Interviewer: Which surface of the target does this binder cover?

Designer: The target is ferredoxin, and the binder, a nanobody, covers a patch of helices and an adjoining loop. Every structure and outcome here is computed rather than measured, with each effect resting on how a prediction model rates the interface.

Interviewer: The target sequence is: MTNSPASATQNQALLDALNRCVAACEHCATACLGEEHVRHMTDCIRLDRDCADICALVARLIARGSEHAKHLIKECIEVCTKCANECAKHNHPHCQQCAAACRACAEACREYAG

The starting nanobody is: QWQLVESGGGLVQAGGSLRLSCTASGRISDDDLMGWYRQTAGNEREWVAYISYSGGTDYADSVKGRFTISRDNAKNTVYLQMNSLKPEDTAVYYCAAIDMATGFFGDPSLIDSWGQGTPVTVSS

Co-folded model of the target and the binder:
Amino acid sequence: MTNSPASATQNQALLDALNRCVAACEHCATACLGEEHVRHMTDCIRLDRDCADICALVARLIARGSEHAKHLIKECIEVCTKCANECAKHNHPHCQQCAAACRACAEACREYAG
Amino acid sequence: QWQLVESGGGLVQAGGSLRLSCTASGRISDDDLMGWYRQTAGNEREWVAYISYSGGTDYADSVKGRFTISRDNAKNTVYLQMNSLKPEDTAVYYCAAIDMATGFFGDPSLIDSWGQGTPVTVSS
């Protein structure tokens, strides 16, 4: 399956979700470092960083039409789900908006994987 | 669509205080973030502070400890109390809002609604 213009519309929605997730996770990890009780945020920070890296990689693979995107998409779903669940435990808005971005990204990845 | 109306800008001496307000009309939900960006001459807009419907807050490092954001959900109004103002705080301040389901407050291109902007000048 090639990335035609019609495919690119579906892929564009996924790319947008992935890129929003990268931005939200990087923002959240940085914001967590500035919190008074940063020691309570270490799992959130670690998952944010992993999620951002994996989402960015998947976005690159999808954009270039790589056959490997389908294999990585399954890992992306798992890490986005874990990150969303961890961030949702915290009341800080940077965590809440990160959790929302990760949930949307995981859903978009599931739709792509079929 | 949110319509955002700002007020409270003006001229103030360094060390002084100002209070900005922003009233939203239109669609409001528990997933909203509201807050402020600012833009200095020759630079891109940068986020300053934002607050969730439930009252959680985030601040840019440059304003932590000096600025306080608060929210009155009954009035759909968000306030930015700016204390210990410095000349570096001189900017046009823009109220901004997102729906967390689709937006992201950290990126100006993902902001759902902007106010008109209110100028703040801090003289030395």

How do they meet?

Designer: Numbering runs sequentially along each chain, without an antibody scheme. The binder's CDR3 lies against target Arg20 and Gln97, with its Phe104 also touching target Ala23, Ala24 and His27. CDR2 covers the region around target Pro93 and His94.

Interviewer: The first round is S52V. Binder Ser52, in CDR2, only grazes target Pro93. What happens?

Designer: The substitution is predicted to weaken binding, and no reliable pose emerges. A branched, nonpolar side chain may fit poorly where a small hydroxyl sat. Serine stays.

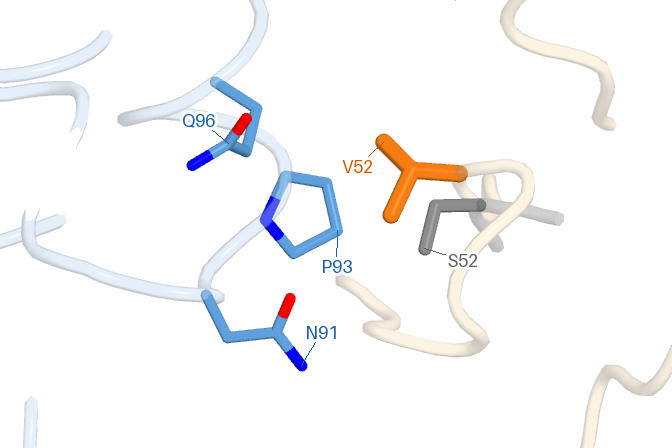
S52V near target Asn91, Pro93 and Gln96, with the old side chain gray, the new one orange and target residues blue. Here and below, any dashes link polar atoms that lie close in one sampled model; the description keeps to bonds found in a majority of the models.

Interviewer: What about Y50T? Binder Tyr50, also in CDR2, hydrogen-bonds to target His27 and Gln97 and rests against Pro93.

Designer: Predicted binding is improved, making this the running best. Thr50 keeps only the Pro93 contact, and binder Trp47 and Leu110 lose touch with target His27 and Arg20. However, binder Leu33 now reaches target Pro93, while binder Ser54 and Asp58 gain hydrogen bonds to target Asn91 and His92, respectively. The smaller residue probably lets CDR2 settle against that loop.

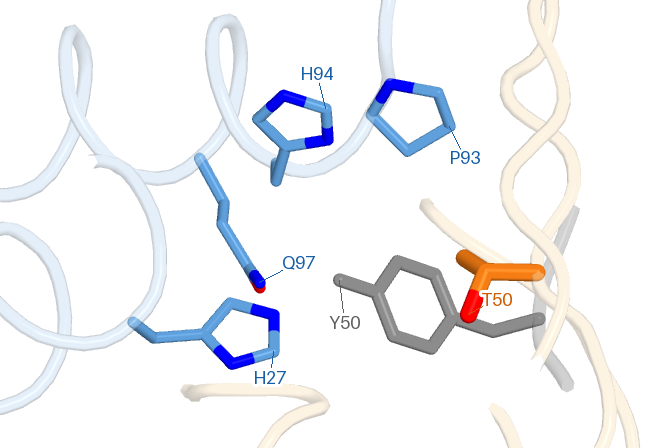
Y50T with target His27, Pro93, His94 and Gln97.

Interviewer: Binder Ser52 now hydrogen-bonds to target Gln96. How does S52R fare?

Designer: It is predicted to bind far worse, with no dependable placement on the target. Since valine also lost ground, this position seems to need something small and polar.

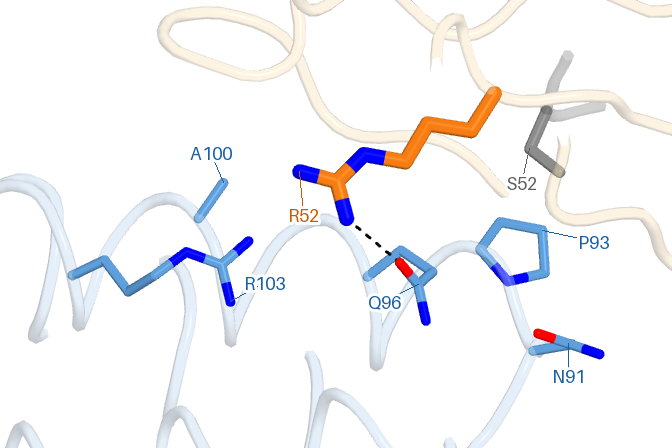
S52R with target Asn91, Pro93, Gln96, Ala100 and Arg103.

Interviewer: Next come D58V and A101H together. In CDR2, Asp58 hydrogen-bonds to target His92 and His94, including the latter's backbone, and lies against Pro93. In CDR3, Ala101 bonds through its backbone to target Arg20.

Designer: Predicted binding is sharply reduced, and the pose is uncertain. Valine cannot make aspartate's side-chain hydrogen bonds, a plausible cause, but this round cannot separate the two substitutions.

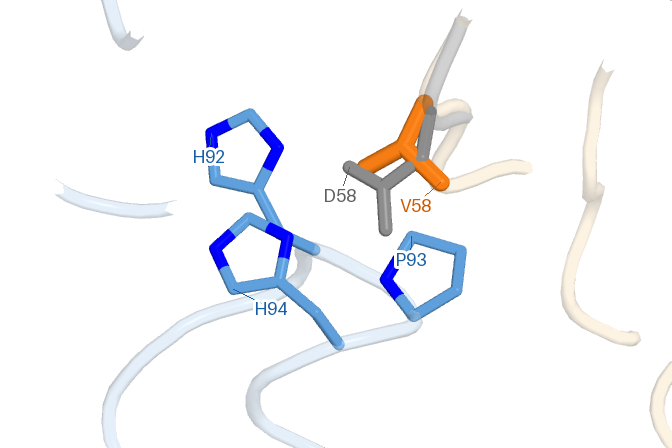
D58V laid onto the earlier design's pose, with target His92, Pro93 and His94.

Interviewer: And F105Y? Binder Phe105, in CDR3, makes a backbone hydrogen bond to target Gln97.

Designer: That is predicted to weaken binding greatly. No convincing pose remains, so the contacts offer no explanation. Perhaps the added hydroxyl is hard to accommodate.

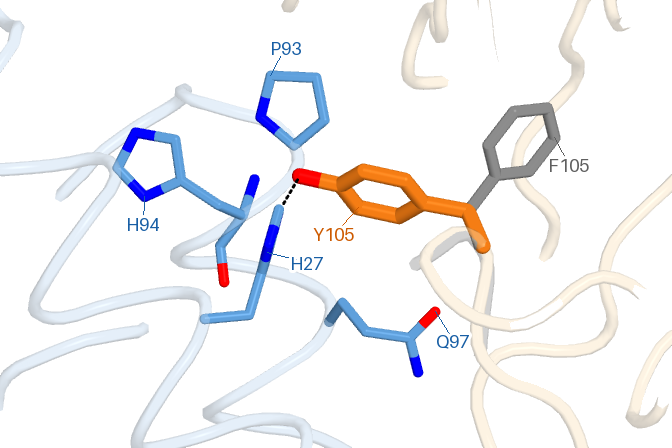
F105Y with target His27, Pro93, His94 and Gln97.

Interviewer: M100I changes a CDR3 methionine that lies against target Gln96 and Gln97 and bonds through its backbone to Arg20.

Designer: The variant is predicted to bind worse and cannot be placed with confidence. Flexible methionine may follow that surface better than isoleucine, which branches close to the backbone.

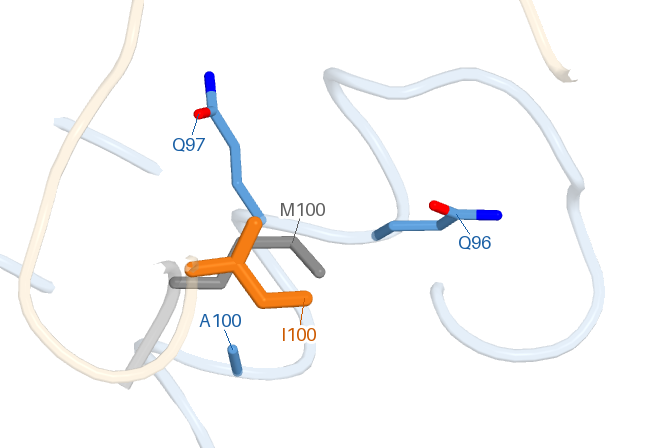
M100I with target Gln96, Gln97 and Ala100.

Interviewer: What does D58N do alone, given binder Asp58's bonds to target His92 and His94?

Designer: Predicted binding is greatly reduced, with no trustworthy pose. Asparagine is about the same size but loses the charge and swaps an acceptor oxygen for a donor group. That suggests the carboxylate itself matters.

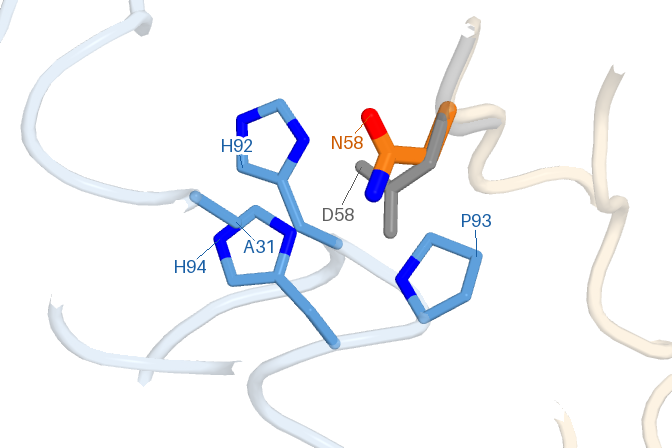
D58N laid onto the earlier design's pose, with target Ala31, His92, Pro93 and His94.

Interviewer: Binder Ile98, in CDR3, just brushes target Gln97. What about I98L?

Designer: It is predicted to weaken binding. Leu98 makes no consistent target contact. Isoleucine may help support the shape of CDR3, though so faint a contact explains little.

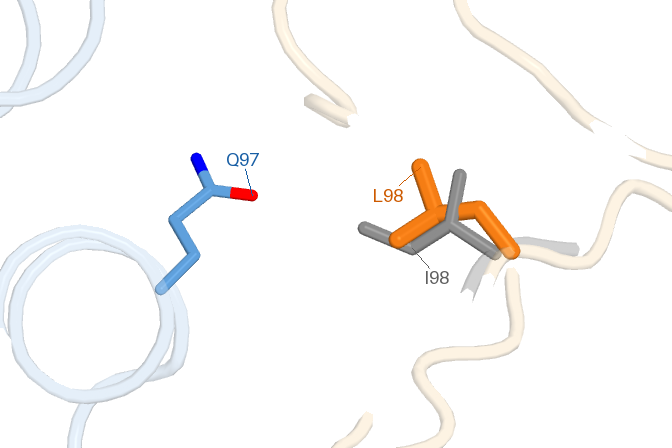
I98L with target Gln97.

Interviewer: The next round pairs D30E with A101R. Binder Asp30, in CDR1, has no stable target contact, and Ala101 has its backbone bond to target Arg20.

Designer: The pair is predicted to bind better, and both join Y50T in the running best. Glu30 still lacks a stable contact, while Arg101 only skims target Arg20, Ala100 and Ala104. These contacts don't explain the gain, and neither substitution can take the credit alone.

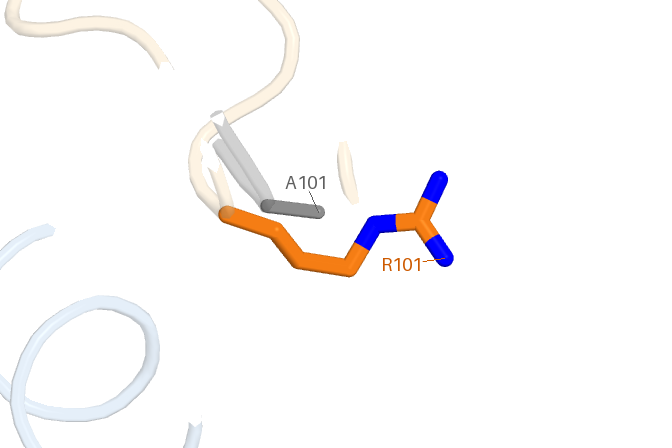
A101R, with no target residue close enough to be drawn.

Interviewer: On that background, binder Asp58 still bonds to target His92 and His94. How does D58N do here?

Designer: Again it is predicted to bind far worse, without a settled pose. The apparent need for a carboxylate beside those histidines persists.

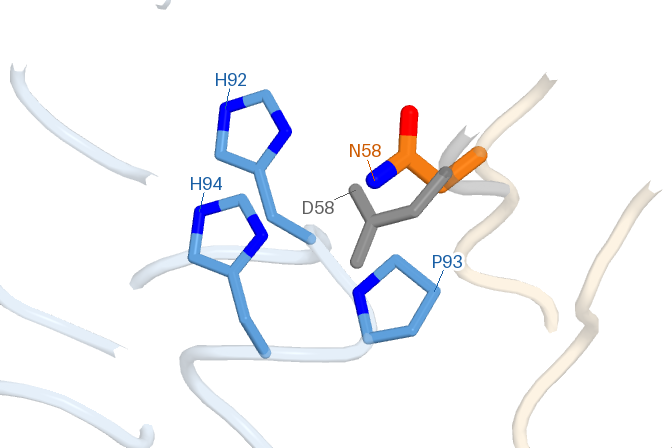
D58N with target His92, Pro93 and His94.

Interviewer: L33I alters a CDR1 leucine that touches target Pro93 and Gln97.

Designer: Predicted binding is reduced. Ile33 keeps the Gln97 contact but loses Pro93, so leucine's more distant branch point probably helps it span both.

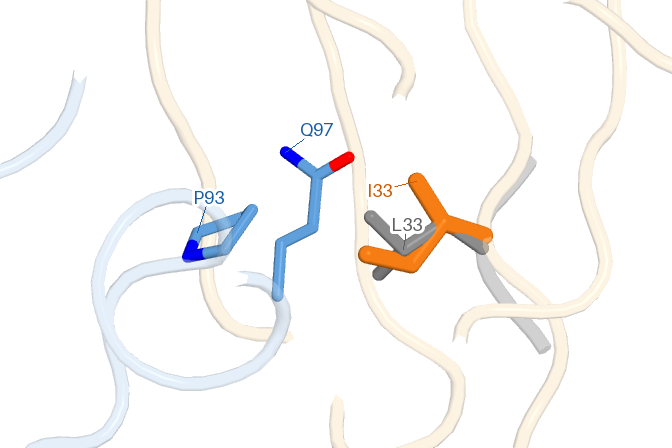
L33I with target Pro93 and Gln97.

Interviewer: And G56T? Binder Gly56, in CDR2, lightly touches target Asn91 and Pro93.

Designer: It is predicted to weaken binding substantially, leaving the pose unresolved. Threonine may crowd the target loop or resist a backbone shape that glycine adopts easily.

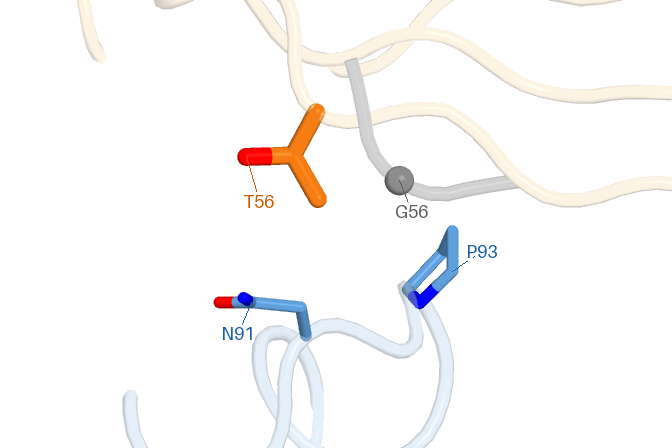
G56T with target Asn91 and Pro93.

Interviewer: What of D58Y with G103I? Binder Asp58 holds target His92 and His94, while Gly103, in CDR3, grazes target Arg20 and Gln97.

Designer: Together they are predicted to bind much worse, and no reliable arrangement appears. Losing the carboxylate could be responsible, as could added bulk at either site.

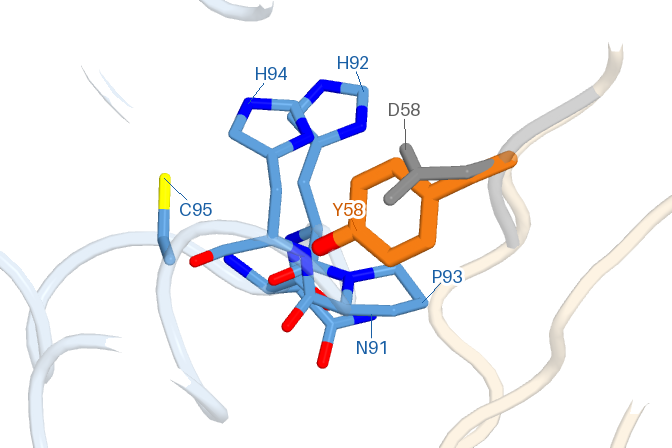
D58Y laid onto the earlier design's pose, with target Asn91, His92, Pro93, His94 and Cys95.

Interviewer: Y53F comes with I98N. Binder Tyr53, in CDR2, has no lasting target contact, and Ile98 brushes target Gln97.

Designer: Predicted binding is reduced. Neither new residue holds a target contact. Binder Ser52 and Ser54 gain hydrogen bonds to target Gln96, but binder Leu33 loses target Pro93. A supporting role for Ile98 would fit both this and I98L, although Y53F may contribute.

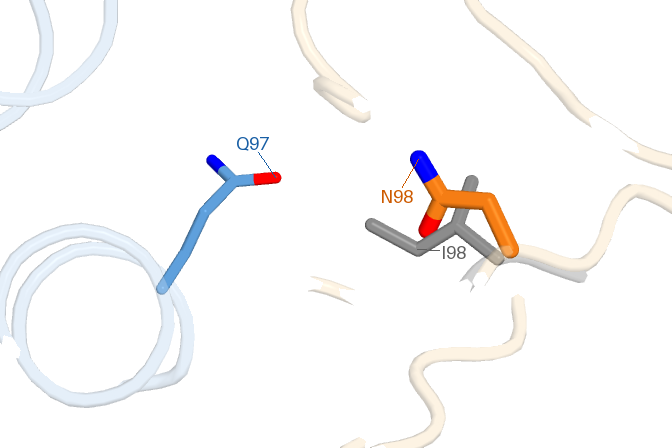
I98N with target Gln97.

Interviewer: What does G103K do, where the binder's glycine sits lightly against target Arg20 and Gln97?

Designer: It is predicted to weaken binding greatly. Lys103 only grazes Arg20, and new bonds from binder Ser52 and Ser54 to target Gln96 don't compensate. CDR3 may need glycine's small size or flexibility here, which would also fit the variant carrying G103I.

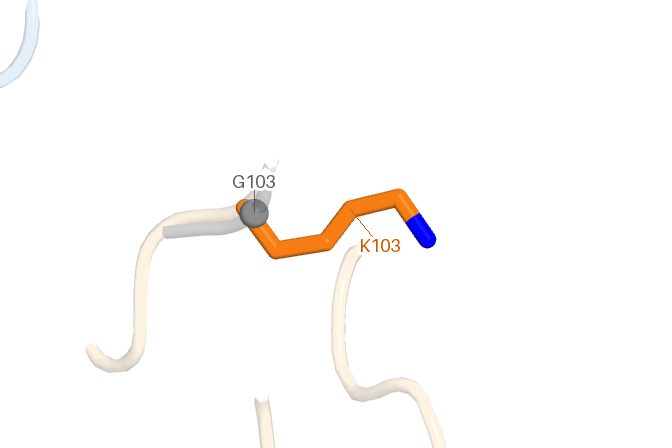
G103K, with no target residue near enough to be drawn.

Interviewer: Next is R101L. Binder Arg101 skims target Arg20, Ala100 and Ala104.

Designer: The leucine variant is predicted to bind worse. It skims the same residues, and binder Ser52 gains a bond to target Gln96, so the contacts leave the loss unexplained. Arginine stays, perhaps because it suits a largely exposed position better.

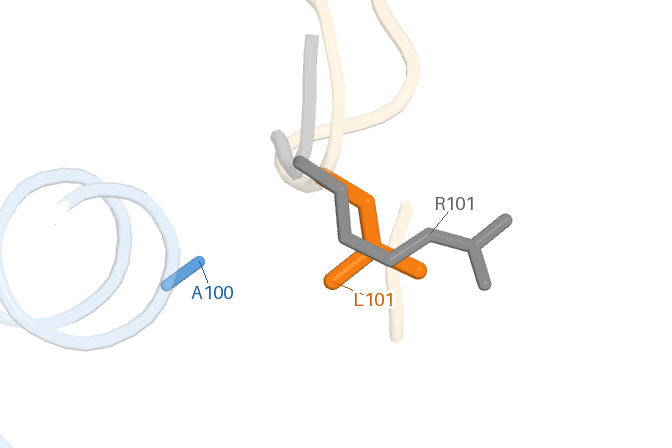
R101L with target Ala100.

Interviewer: And G106Q? Binder Gly106, in CDR3, makes no consistent contact with the target.

Designer: This is predicted to strengthen binding, and it enters the running best. Gln106 lies against target His27 and hydrogen-bonds to both His27 and Gln97, the partners binder Tyr50 once had. Binder Ser52 bonds to target Gln96, and the backbones of binder Met100 and Arg101 bond to target Arg20. Glutamine's reach and its amide, both donor and acceptor, probably satisfy a vacant polar site.

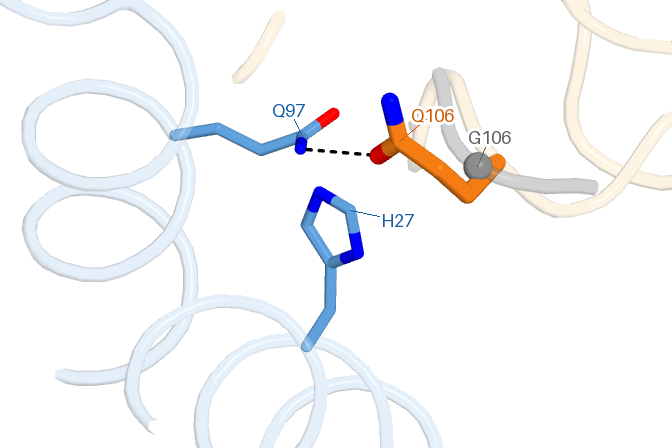
G106Q with target His27 and Gln97.

Interviewer: How about S54K with D58E? In CDR2, Ser54 hydrogen-bonds to target Asn91, and Asp58 to target His92 and His94.

Designer: Predicted binding is reduced. Lys54 merely brushes target Asn91 and Gln96. Glu58 still touches Pro93 and bonds to His94, but loses the bonds to His92 and the His94 backbone, and approaches the like charge of target Glu35. Binder Ser52, Thr57 and Met100 also lose hydrogen bonds. The longer acid may overshoot, though S54K could share the blame.

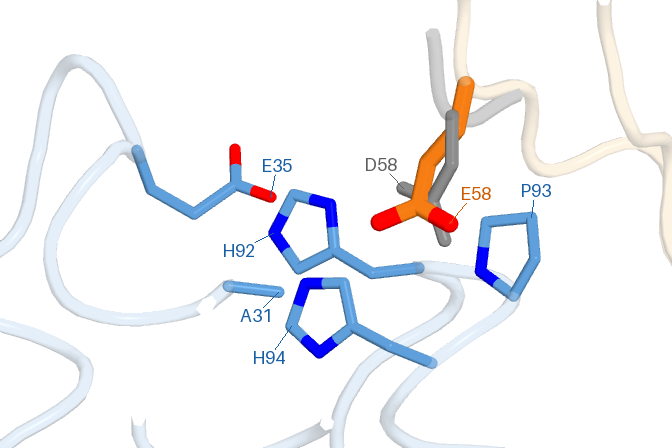
D58E with target Ala31, Glu35, His92, Pro93 and His94.

Interviewer: What about F105A, where binder Phe105 bonds through its backbone to target Gln97?

Designer: Predicted binding is essentially unchanged, and the running best keeps phenylalanine. Ala105 retains the backbone bond, though binder Ser52 loses its bond to target Gln96. The ring seems dispensable here, so tyrosine's earlier penalty may reflect its extra hydroxyl.

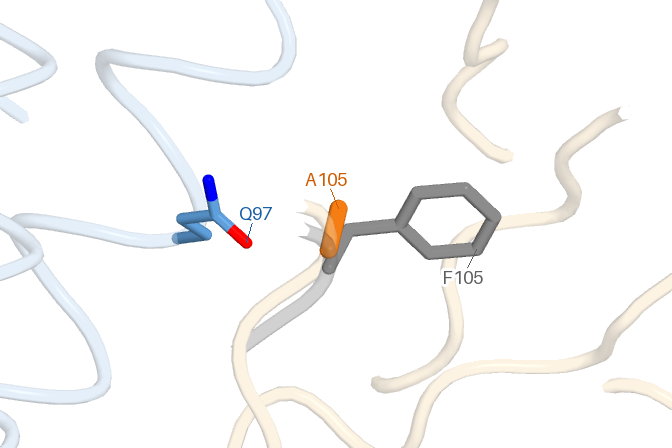
F105A with target Gln97.

Interviewer: Which design is best overall?

Designer: The one carrying D30E, Y50T, A101R and G106Q. It is predicted to bind far better than the start, with moderate confidence in the modelled interface. Its sequence is: QWQLVESGGGLVQAGGSLRLSCTASGRISEDDLMGWYRQTAGNEREWVATISYSGGTDYADSVKGRFTISRDNAKNTVYLQMNSLKPEDTAVYYCAAIDMRTGFFQDPSLIDSWGQGTPVTVSS

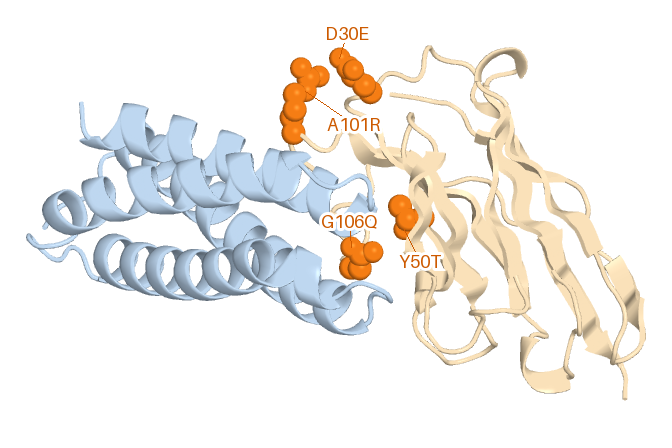
The final complex, with the target pale blue, the binder pale orange and side chains that differ from the start as orange spheres.

Interviewer: So what does this target want from a binder?

Designer: The predictions favor a compact CDR2 against target Asn91 through Gln96. Binder Asp58 appears central, offering a short carboxylate to target His92 and His94. Around it, the binder does best with threonine at 50, glycine at 56 and a small hydroxyl at 52, while its Ser54 bonds to target Asn91 and its Leu33 spans target Pro93 and Gln97.

In CDR3, they favor glutamine at 106 to engage target His27 and Gln97, flexible methionine at 100, isoleucine at 98, arginine over leucine at 101 and glycine at 103. The binder's backbone from 100 to 103 holds target Arg20, and its Phe104, never varied, spreads across the neighboring helical surface.

They disfavor replacing binder Asp58, adding bulk at 52, 56 or 103, and placing tyrosine at 105, where the backbone makes the contact. Even swaps between similar nonpolar side chains at 33, 98 and 100 are predicted to weaken binding, so shape appears to matter as well as chemistry.